Side-chain changes in a minibinder for a Chlamydiota cytidylyltransferase

The target was 2-C-methyl-D-erythritol 4-phosphate cytidylyltransferase from Chlamydiota, an enzyme of isoprenoid precursor synthesis. Its site centred on two strands, between which a 76-residue minibinder laid its own first strand, while nearby helices and loops met the rest of the binder. All structures and outcomes here were computed predictions, and none was confirmed by experiment.

Target sequence: MGLPLPKQFLILNGKPIAQHSLDVFASMPEIIEIVVVCAPEYHHLFDLSSVQAKLSFALPGNRRQDSVFNGLQELSLNPTLVSVHDTARPLITATLVHRIADAAEKYGAATAALPVKFTVRESDDFGLVVRTPNRSSMWEIQTPQIVRLSLLREGFANAHVKGLNVTDDVSLVELMGLPVQLIEGCHRNLKITTPEDLVIAQALCGRAL

Starting binder: MKYRISAFLEIEPDDGDYKMTLEQFLQLMDYLIPEAASKGKIAYGVFELDEDGNVDAYLVKAMTEEEYRAFKAAAQ

Predicted complex (target, then binder):
Amino acid sequence: MGLPLPKQFLILNGKPIAQHSLDVFASMPEIIEIVVVCAPEYHHLFDLSSVQAKLSFALPGNRRQDSVFNGLQELSLNPTLVSVHDTARPLITATLVHRIADAAEKYGAATAALPVKFTVRESDDFGLVVRTPNRSSMWEIQTPQIVRLSLLREGFANAHVKGLNVTDDVSLVELMGLPVQLIEGCHRNLKITTPEDLVIAQALCGRAL
Amino acid sequence: MKYRISAFLEIEPDDGDYKMTLEQFLQLMDYLIPEAASKGKIAYGVFELDEDGNVDAYLVKAMTEEEYRAFKAAAQ
């Protein structure tokens, strides 16, 4: 037995980190179907007892786009939009999901993002500063990322034909090569990647430290 | 309703630099035991620790009574 337990199963405020996202999405009537992209050995860690939407599992892929592709193969209903969310972001709110979905319905694709608060520099190959971009045009990407289903399928068809091999940092929307509306997210919607992030998330729940 | 959404919820296993402590593993088991029991299942967990006291290897399962008896019989 060699698989490490993903951090998304650490307990935050009485339930696993990943369960927080599931509960939010399951509470929303617009969510007609949920696909949990997760290795089979962890399926039993989810509490599905209050989920009314149709729920299925998909295998994770080697790259984020492969995981999304596997999720597409599990669709059994006819959604207009697909919402991709990283369960390492447990403090997502239905309000934020609605704002991103409204934009995706209007523009075809939208993602949660925060304006960058730090000075950014562009360098040449020798590490010398070439220019200082306008910080007000720079954004830190969050999830959810929401895309019209037809555009998402078209994007994968084009990427497959071209044999594109993108990095793990490539977001769903970059795969498509299409315009994406950025919608201001919430600092509360942090990604838990370190023990310090978990302490911050616990404090934001306002319950126990 | 204005739109119908299928939500993909991703667990990214290669974020694995975060090692669980024994206390965190026990918190997970404390969560799983009553949840499994409410569904008529038995929660089963074993673990090994590394040199720093973090969980290095583990097995966690929720089994029906029939599955558990078969599991125990095979693990002679």
């Amino acid at each position: 037995m060699g698989l490490p337990l993903p951090k998304q199963f650490l307990i935050l405020n009485g339930k696993p980190i990943a369960q927080h996202s599931l509960d939010v999405f399951a509470s929303m009537p617009e969510i007609i179907e949920i696909v949990v992209v997760c290795a089979p050995e962890y399926h039993h860690l989810f509490d599905l007892s209050s989920v009314q939407a149709k729920l299925s599992f998909a295998l994770p892929g080697n790259r984020r786009q492969d995981s999304v592709f596997n999720g597409l193969q599990e669709l059994s209903l006819n959604p207009t939009l697909v919402s991709v969310h990283d369960t390492a972001r447990p403090l997502i709110t239905a309000t934020l999901v609605h704002r991103i979905a409204d934009a995706a319905e209007k523009y075809g694709a939208a993602t949660a993002a925060l304006p960058v608060k730090f000075t950014v520099r562009e360098s040449d190959d020798f590490g010398l500063v070439v220019r200082t971009p306008n910080r007000s045009s720079m954004w830190e990407i969050q999830t959810p990322q929401i895309v019209r289903l037809s555009l998402l399928r078209e994007g994968f068809a084009n990427a497959h034909v071209k044999g594109l091999n993108v990095t793990d940092d490539v977001s769903l929307v970059e795969l498509m090569g299409l315009p994406v509306q950025l919608i201001e997210g919430c600092h509360r919607n942090l990604k838990i990647t370190t023990p310090e992030d978990l302490v911050i998330a616990q404090a934001l729940c306002g319950r126990a430290l | 309703m204005k739109y119908r959404i299928s939500a993909f919820l991703e667990i990214e296993p290669d974020d694995g630099d975060y090692k669980m402590t024994l206390e965190q593993f026990l918190q997970l088991m404390d969560y799983l035991i009553p949840e499994a029991a409410s569904k008529g299942k038995i929660a089963y967990g074993v673990f090994e620790l590394d040199e720093d006291g973090n969980v290095d290897a583990y097995l966690v399962k929720a089994m029906t009574e029939e599955e558990y008896r078969a599991f125990k019989a095979a693990a002679q």

Each variant was built on the best design so far, the incumbent, and compared with it. Changes always refer to binder residues.

S6R replaced a first-strand serine that hydrogen-bonded to target E33 and lay against P79. The variant scored level with the starting design, which stayed the incumbent. Arginine formed a salt bridge with E33 and kept the backbone pairing, but binder F8 lost target L75, perhaps offsetting any gain.

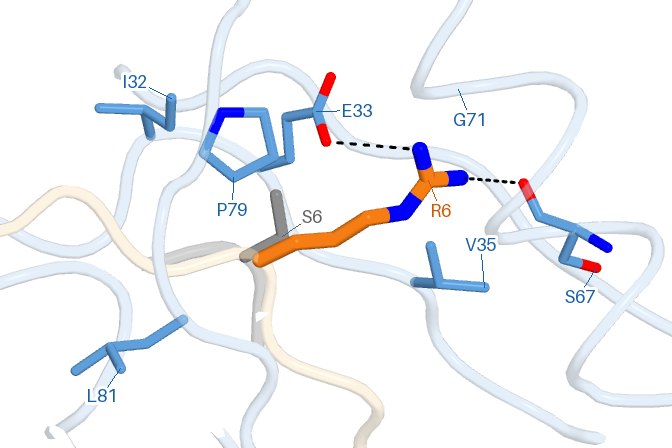
S6R, with the old side chain in gray, the new one in orange, and target residues including E33 and P79 in blue. In every panel, a dashed line is a polar contact in that particular model; only those that persist from model to model count as bonds in the text.

M1V/Y18Q altered two loop residues: the methionine rested on target P29 and E30, and the tyrosine on target K7, L10, T194 and P195. The pair came out behind in the prediction. Valine found no lasting partner and glutamine kept only P195, so lost packing at either position could have been responsible.

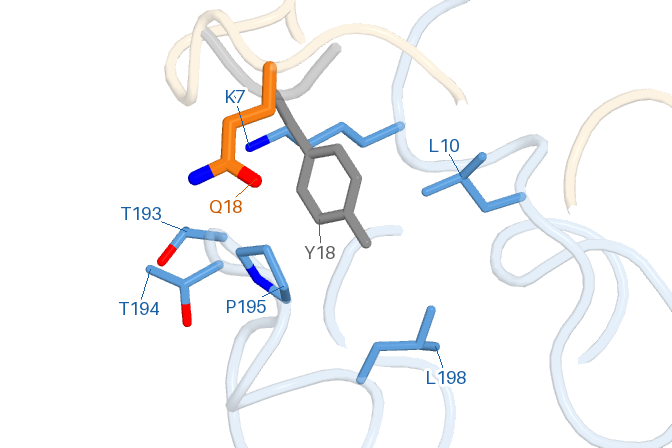
Y18Q among target K7, L10, T194 and P195.

I5W/S6N changed neighbours in the first strand. The isoleucine paired its backbone with target E30 and I32 and touched I31 and L81, while the serine paired with target L81 and S83. This variant was a poorer predicted binder. Both positions lost their backbone hydrogen bonds, and the binder's first residues shed contacts too. Tryptophan's bulk may have unseated the strand, though asparagine could share the blame.

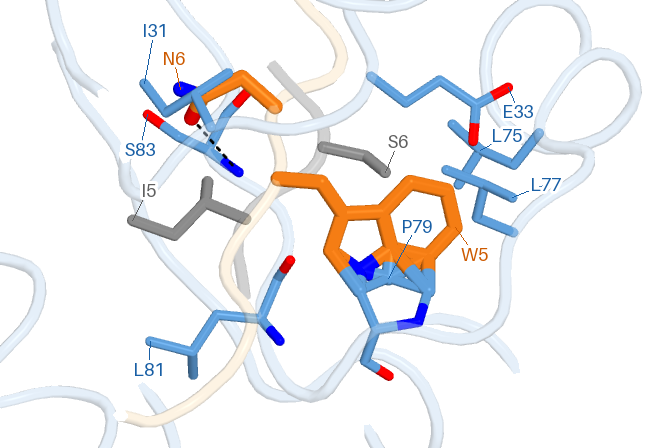
I5W/S6N with target I31, E33, L81 and S83.

D15W/M20V replaced a loop aspartate that formed a salt bridge with target K7 and a loop methionine that touched target L5 and L10. The prediction was essentially unchanged. Tryptophan made no stable contact and valine reached only L10. A new salt bridge between binder E10 and target R64 may have compensated.

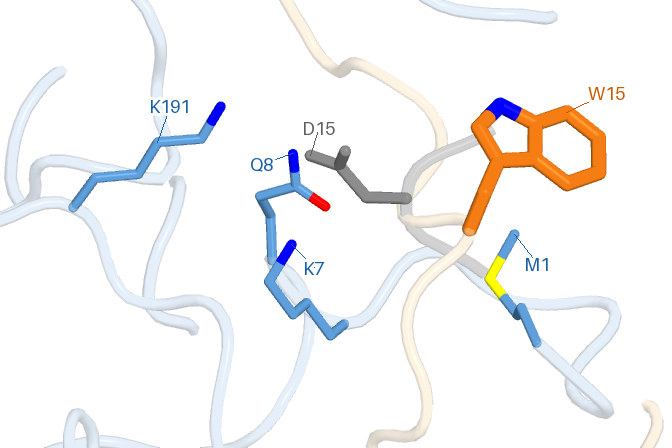
D15W near target K7, Q8 and K191.

In Y31L/L59A, the original helix tyrosine lay across target I11, K15 and P16, and the third-strand leucine grazed target M1. The variant scored below the incumbent. The new leucine kept I11 and P16 but missed K15, alanine just brushed target G2, and binder D15 stopped packing against target K7. Losing the broad aromatic ring was a plausible cause, although it was not tested alone.

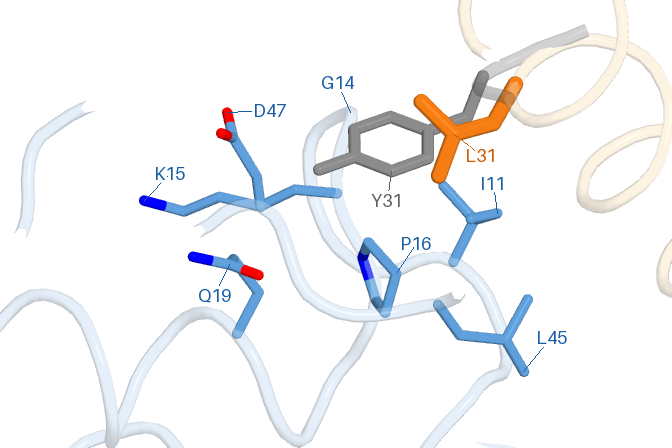
Y31L beside target I11, K15 and P16.

K61Y exchanged a third-strand lysine that hardly reached target H44. It came out about even with the incumbent. Tyrosine settled against target M1, a contact at the tip of the chain that apparently added little.

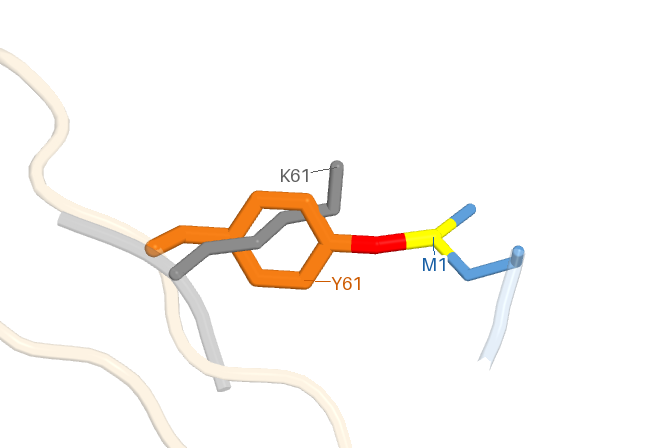
K61Y and target M1, with the old binder laid onto the new pose.

E35K/V46E changed a helix glutamate close to the likewise negative target D47, and a second-strand valine with no regular target contact. This variant scored above the starting design and became the incumbent. Lysine formed a salt bridge with D47, the new glutamate leaned on target M1, and binder E10 gained a salt bridge to target R64. Turning repulsion into attraction was the likeliest explanation, but the two changes were not separated.

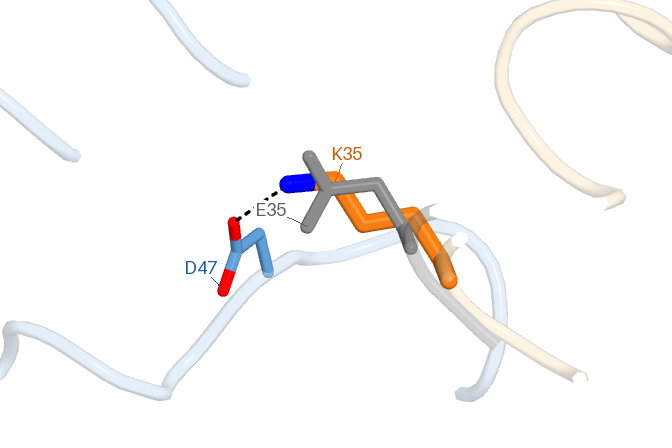
E35K with target D47.

L9V/L59V shortened two leucines, one in the first strand against target L22, F25, I34 and H85, the other now against target M1. The variant scored about the same and was not kept. Binder V9 preserved its backbone pairing and touched target F25, V36 and T87, while V59 still reached target M1. A smaller, strand-friendly hydrophobic residue seemed adequate.

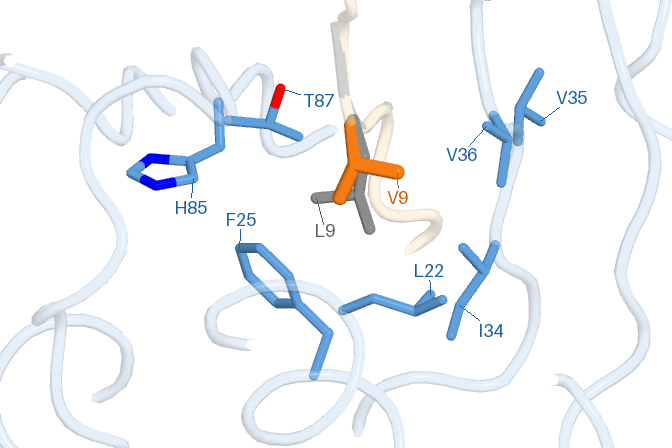
L9V among target L22, F25, V36 and T87.

L59S put a small polar residue in place of the leucine touching target M1. It was neither a better nor a poorer predicted binder. Serine had no persistent contact, suggesting that this side chain mattered little and that Y31L had been the costlier half of Y31L/L59A.

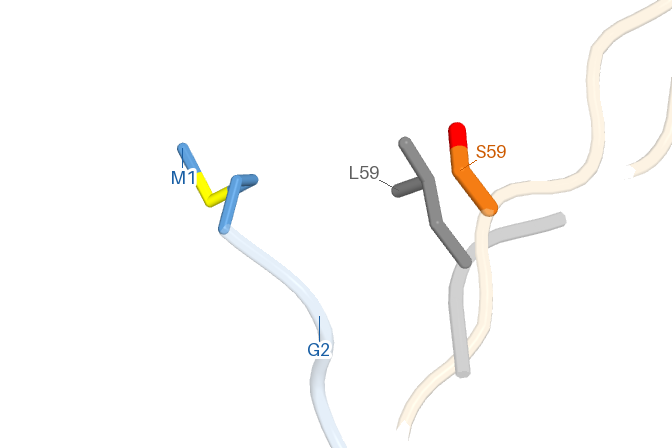
L59S near target M1 and G2.

D15N/M20V changed the loop aspartate, which had no stable contact in this incumbent, and the methionine lying on target L5 and L10. The pair came out ahead in the prediction, and both changes were carried forward. Asparagine hydrogen-bonded to the backbone of target L5 and K7 and packed against P6 and K7, while valine kept L10. Binder Y58 and V60 also gained hydrogen bonds. Since M20V had brought no gain alongside D15W, asparagine was the likelier contributor: its amide can donate hydrogen bonds that an aspartate side chain cannot.

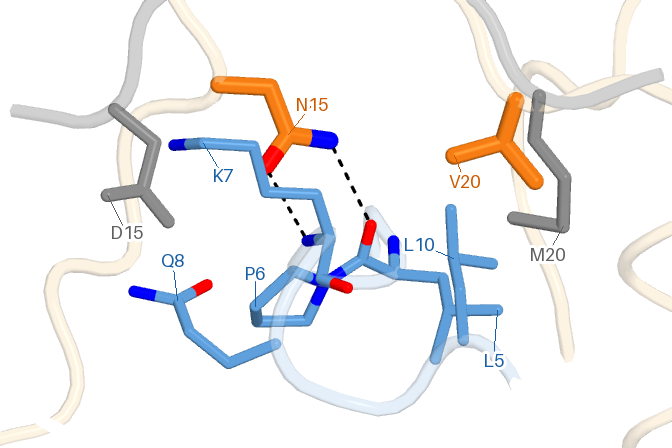
D15N/M20V with target L5, P6, K7 and L10.

E46R reversed the charge of the second-strand glutamate resting on target M1. The variant scored level with the incumbent and was set aside. Arginine only skimmed target M1 and G2. That tolerance supported the inference that E35K had driven the gain from E35K/V46E.

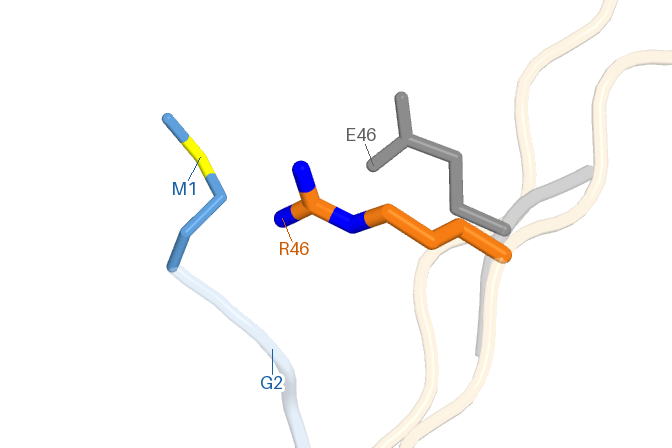
E46R beside target M1 and G2.

Y58T replaced a third-strand tyrosine that paired its backbone with target L3 and packed against L3, P4, L5 and Y42. It was a better predicted binder and became the incumbent. Threonine gave up that packing, but extended the backbone pairing to target G2 and hydrogen-bonded to the backbone of L3 and L5. Its short, hydroxyl-bearing side chain probably let the target's N-terminal segment lie more neatly along the strand.

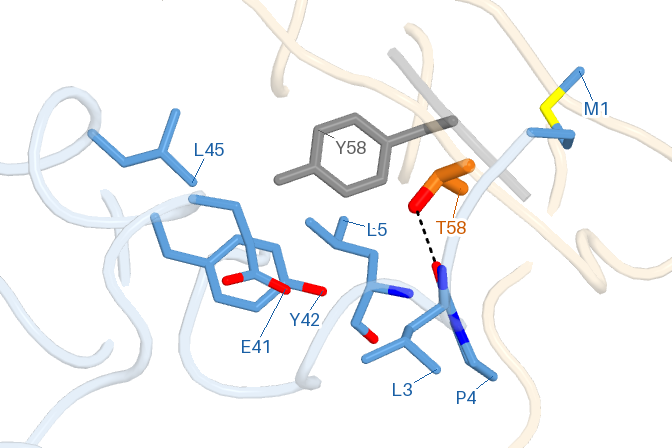
Y58T among target L3, P4, L5 and Y42.

S6R/A7V changed the serine bonded to target E33 and the adjacent alanine, which touched target F25 and I31. The prediction hardly moved, and the incumbent stayed. Arginine made a salt bridge with E33 and hydrogen bonds to the backbone of target G71 and E74, while valine met target F25, I34 and S83. Binder F8 again lost target L75, possibly cancelling the additions.

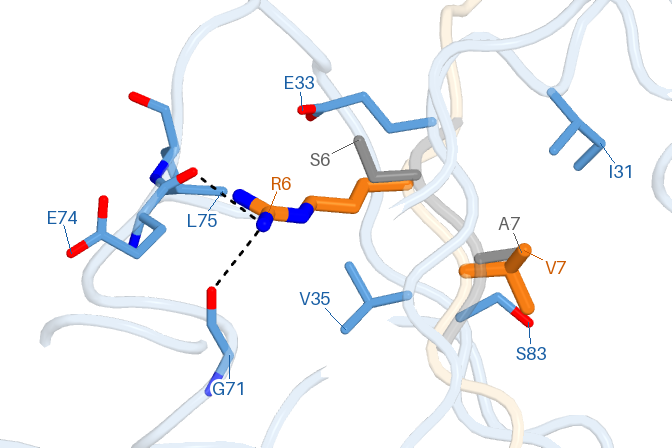
S6R/A7V with target E33, G71, E74 and S83.

D56G removed the side chain of a third-strand aspartate in faint contact with target P4. The variant scored on a par with the incumbent. Glycine stayed at the fringe of target L3, P4 and L5, so there was presumably little to lose.

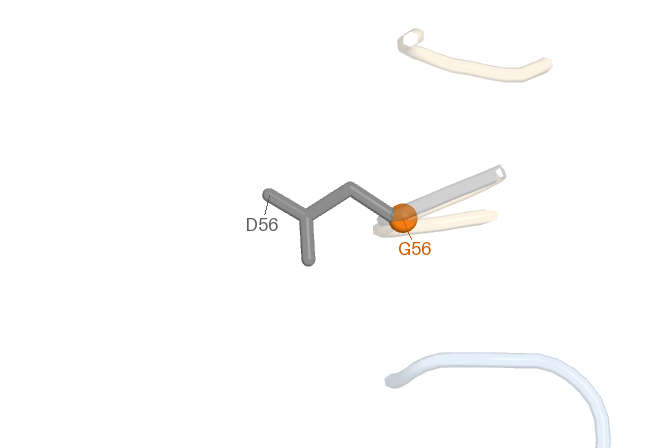
D56G, with no target residue close enough to be drawn.

Y3W/K61Y replaced the lysine near target H44 and a loop tyrosine that hydrogen-bonded to target D102 while nestling among E30, L81, A101 and E105. It came out behind in the prediction. Tryptophan gained target H98, lost E30 and moved its hydrogen bond to E105, and binder T58 lost its pairing with target G2. The new Y61 only grazed H44. K61Y alone had been neutral on an earlier incumbent, which made Y3W the more likely cause.

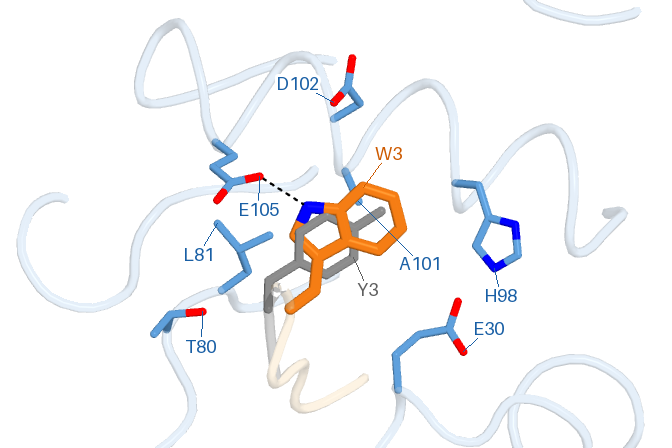
Y3W among target E30, H98, D102 and E105.

S6R was then applied alone to this incumbent, replacing the serine that met target E33 and P79. It scored about the same. Arginine bridged to E33 and bonded to the backbone of target E74, while binder F8 lost target L75, the same apparent trade seen in each S6R variant.

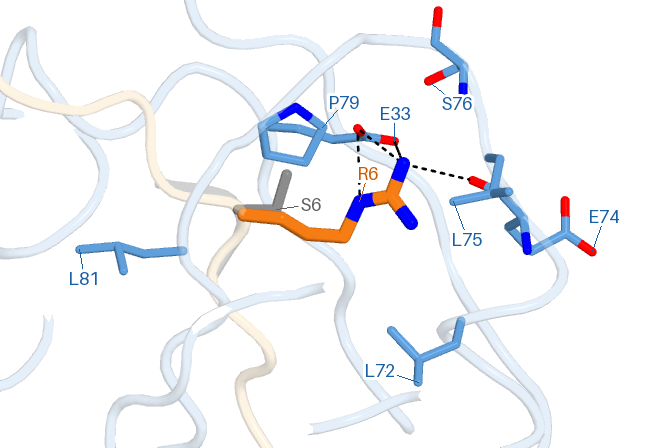
S6R near target E33, E74, L75 and P79.

M1T changed the binder's first residue, which lay against target P29 and E30. The variant scored far below the incumbent. Threonine retained only a glancing contact with E30. Farther away, binder N15 lost its hold on target L5 and P6 and binder E12 its hydrogen bond to target Q8, although binder Y18 and Q24 gained contacts. Together with M1V/Y18Q, this suggested that short, branched side chains could not match methionine's reach, though the local contacts did not fully explain so large a drop.

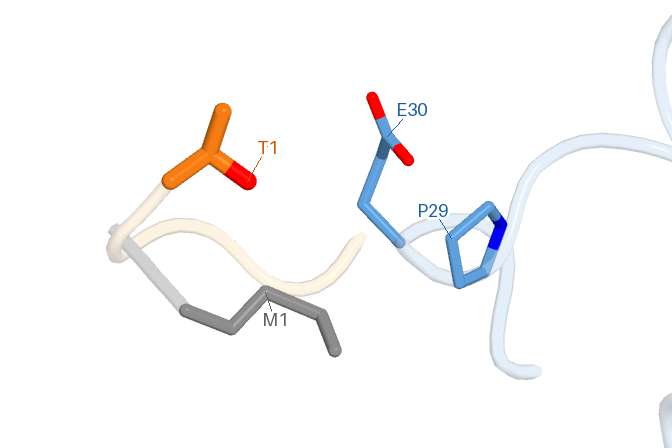
M1T beside target P29 and E30.

The best design overall carried D15N/M20V/E35K/V46E/Y58T. It was a far better predicted binder than the start, and its interface was modelled with confidence.

Final binder: MKYRISAFLEIEPDNGDYKVTLEQFLQLMDYLIPKAASKGKIAYGEFELDEDGNVDATLVKAMTEEEYRAFKAAAQ

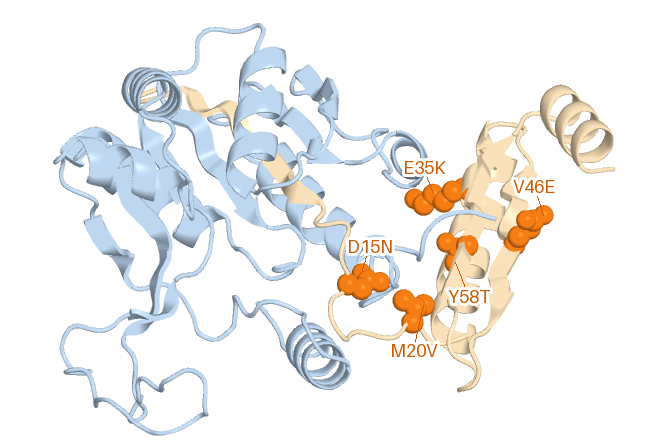
The final complex, with the target in pale blue, the binder in pale orange, and side chains that differ from the start as orange spheres.

The predictions favored a binder whose first strand, R4 through I11, paired its backbone with the target on both sides and offered hydrophobic side chains at positions 5, 7, 8, 9 and 11. Binder F8 and I11 were extensively packed, but never varied. Ahead of that strand, the preferred residues were a long methionine at position 1, against target P29 and E30, and tyrosine at 3, bonded to target D102.

Elsewhere, the predictions favored small hydrogen-bonding side chains facing the target's N-terminal backbone: threonine at binder position 58 and probably asparagine at 15. Paired changes also pointed to a positive charge at 35, opposite target D47, and to keeping the tyrosines at 18 and 31. Binder positions 46, 56 and 59 tolerated the substitutions tried, and arginine at 6 added contacts without predicted benefit. The choices to avoid appeared to be a short, branched residue at 1, tryptophan at 3, a negative charge facing target D47, and changes such as I5W/S6N that disrupted the central strand's pairing.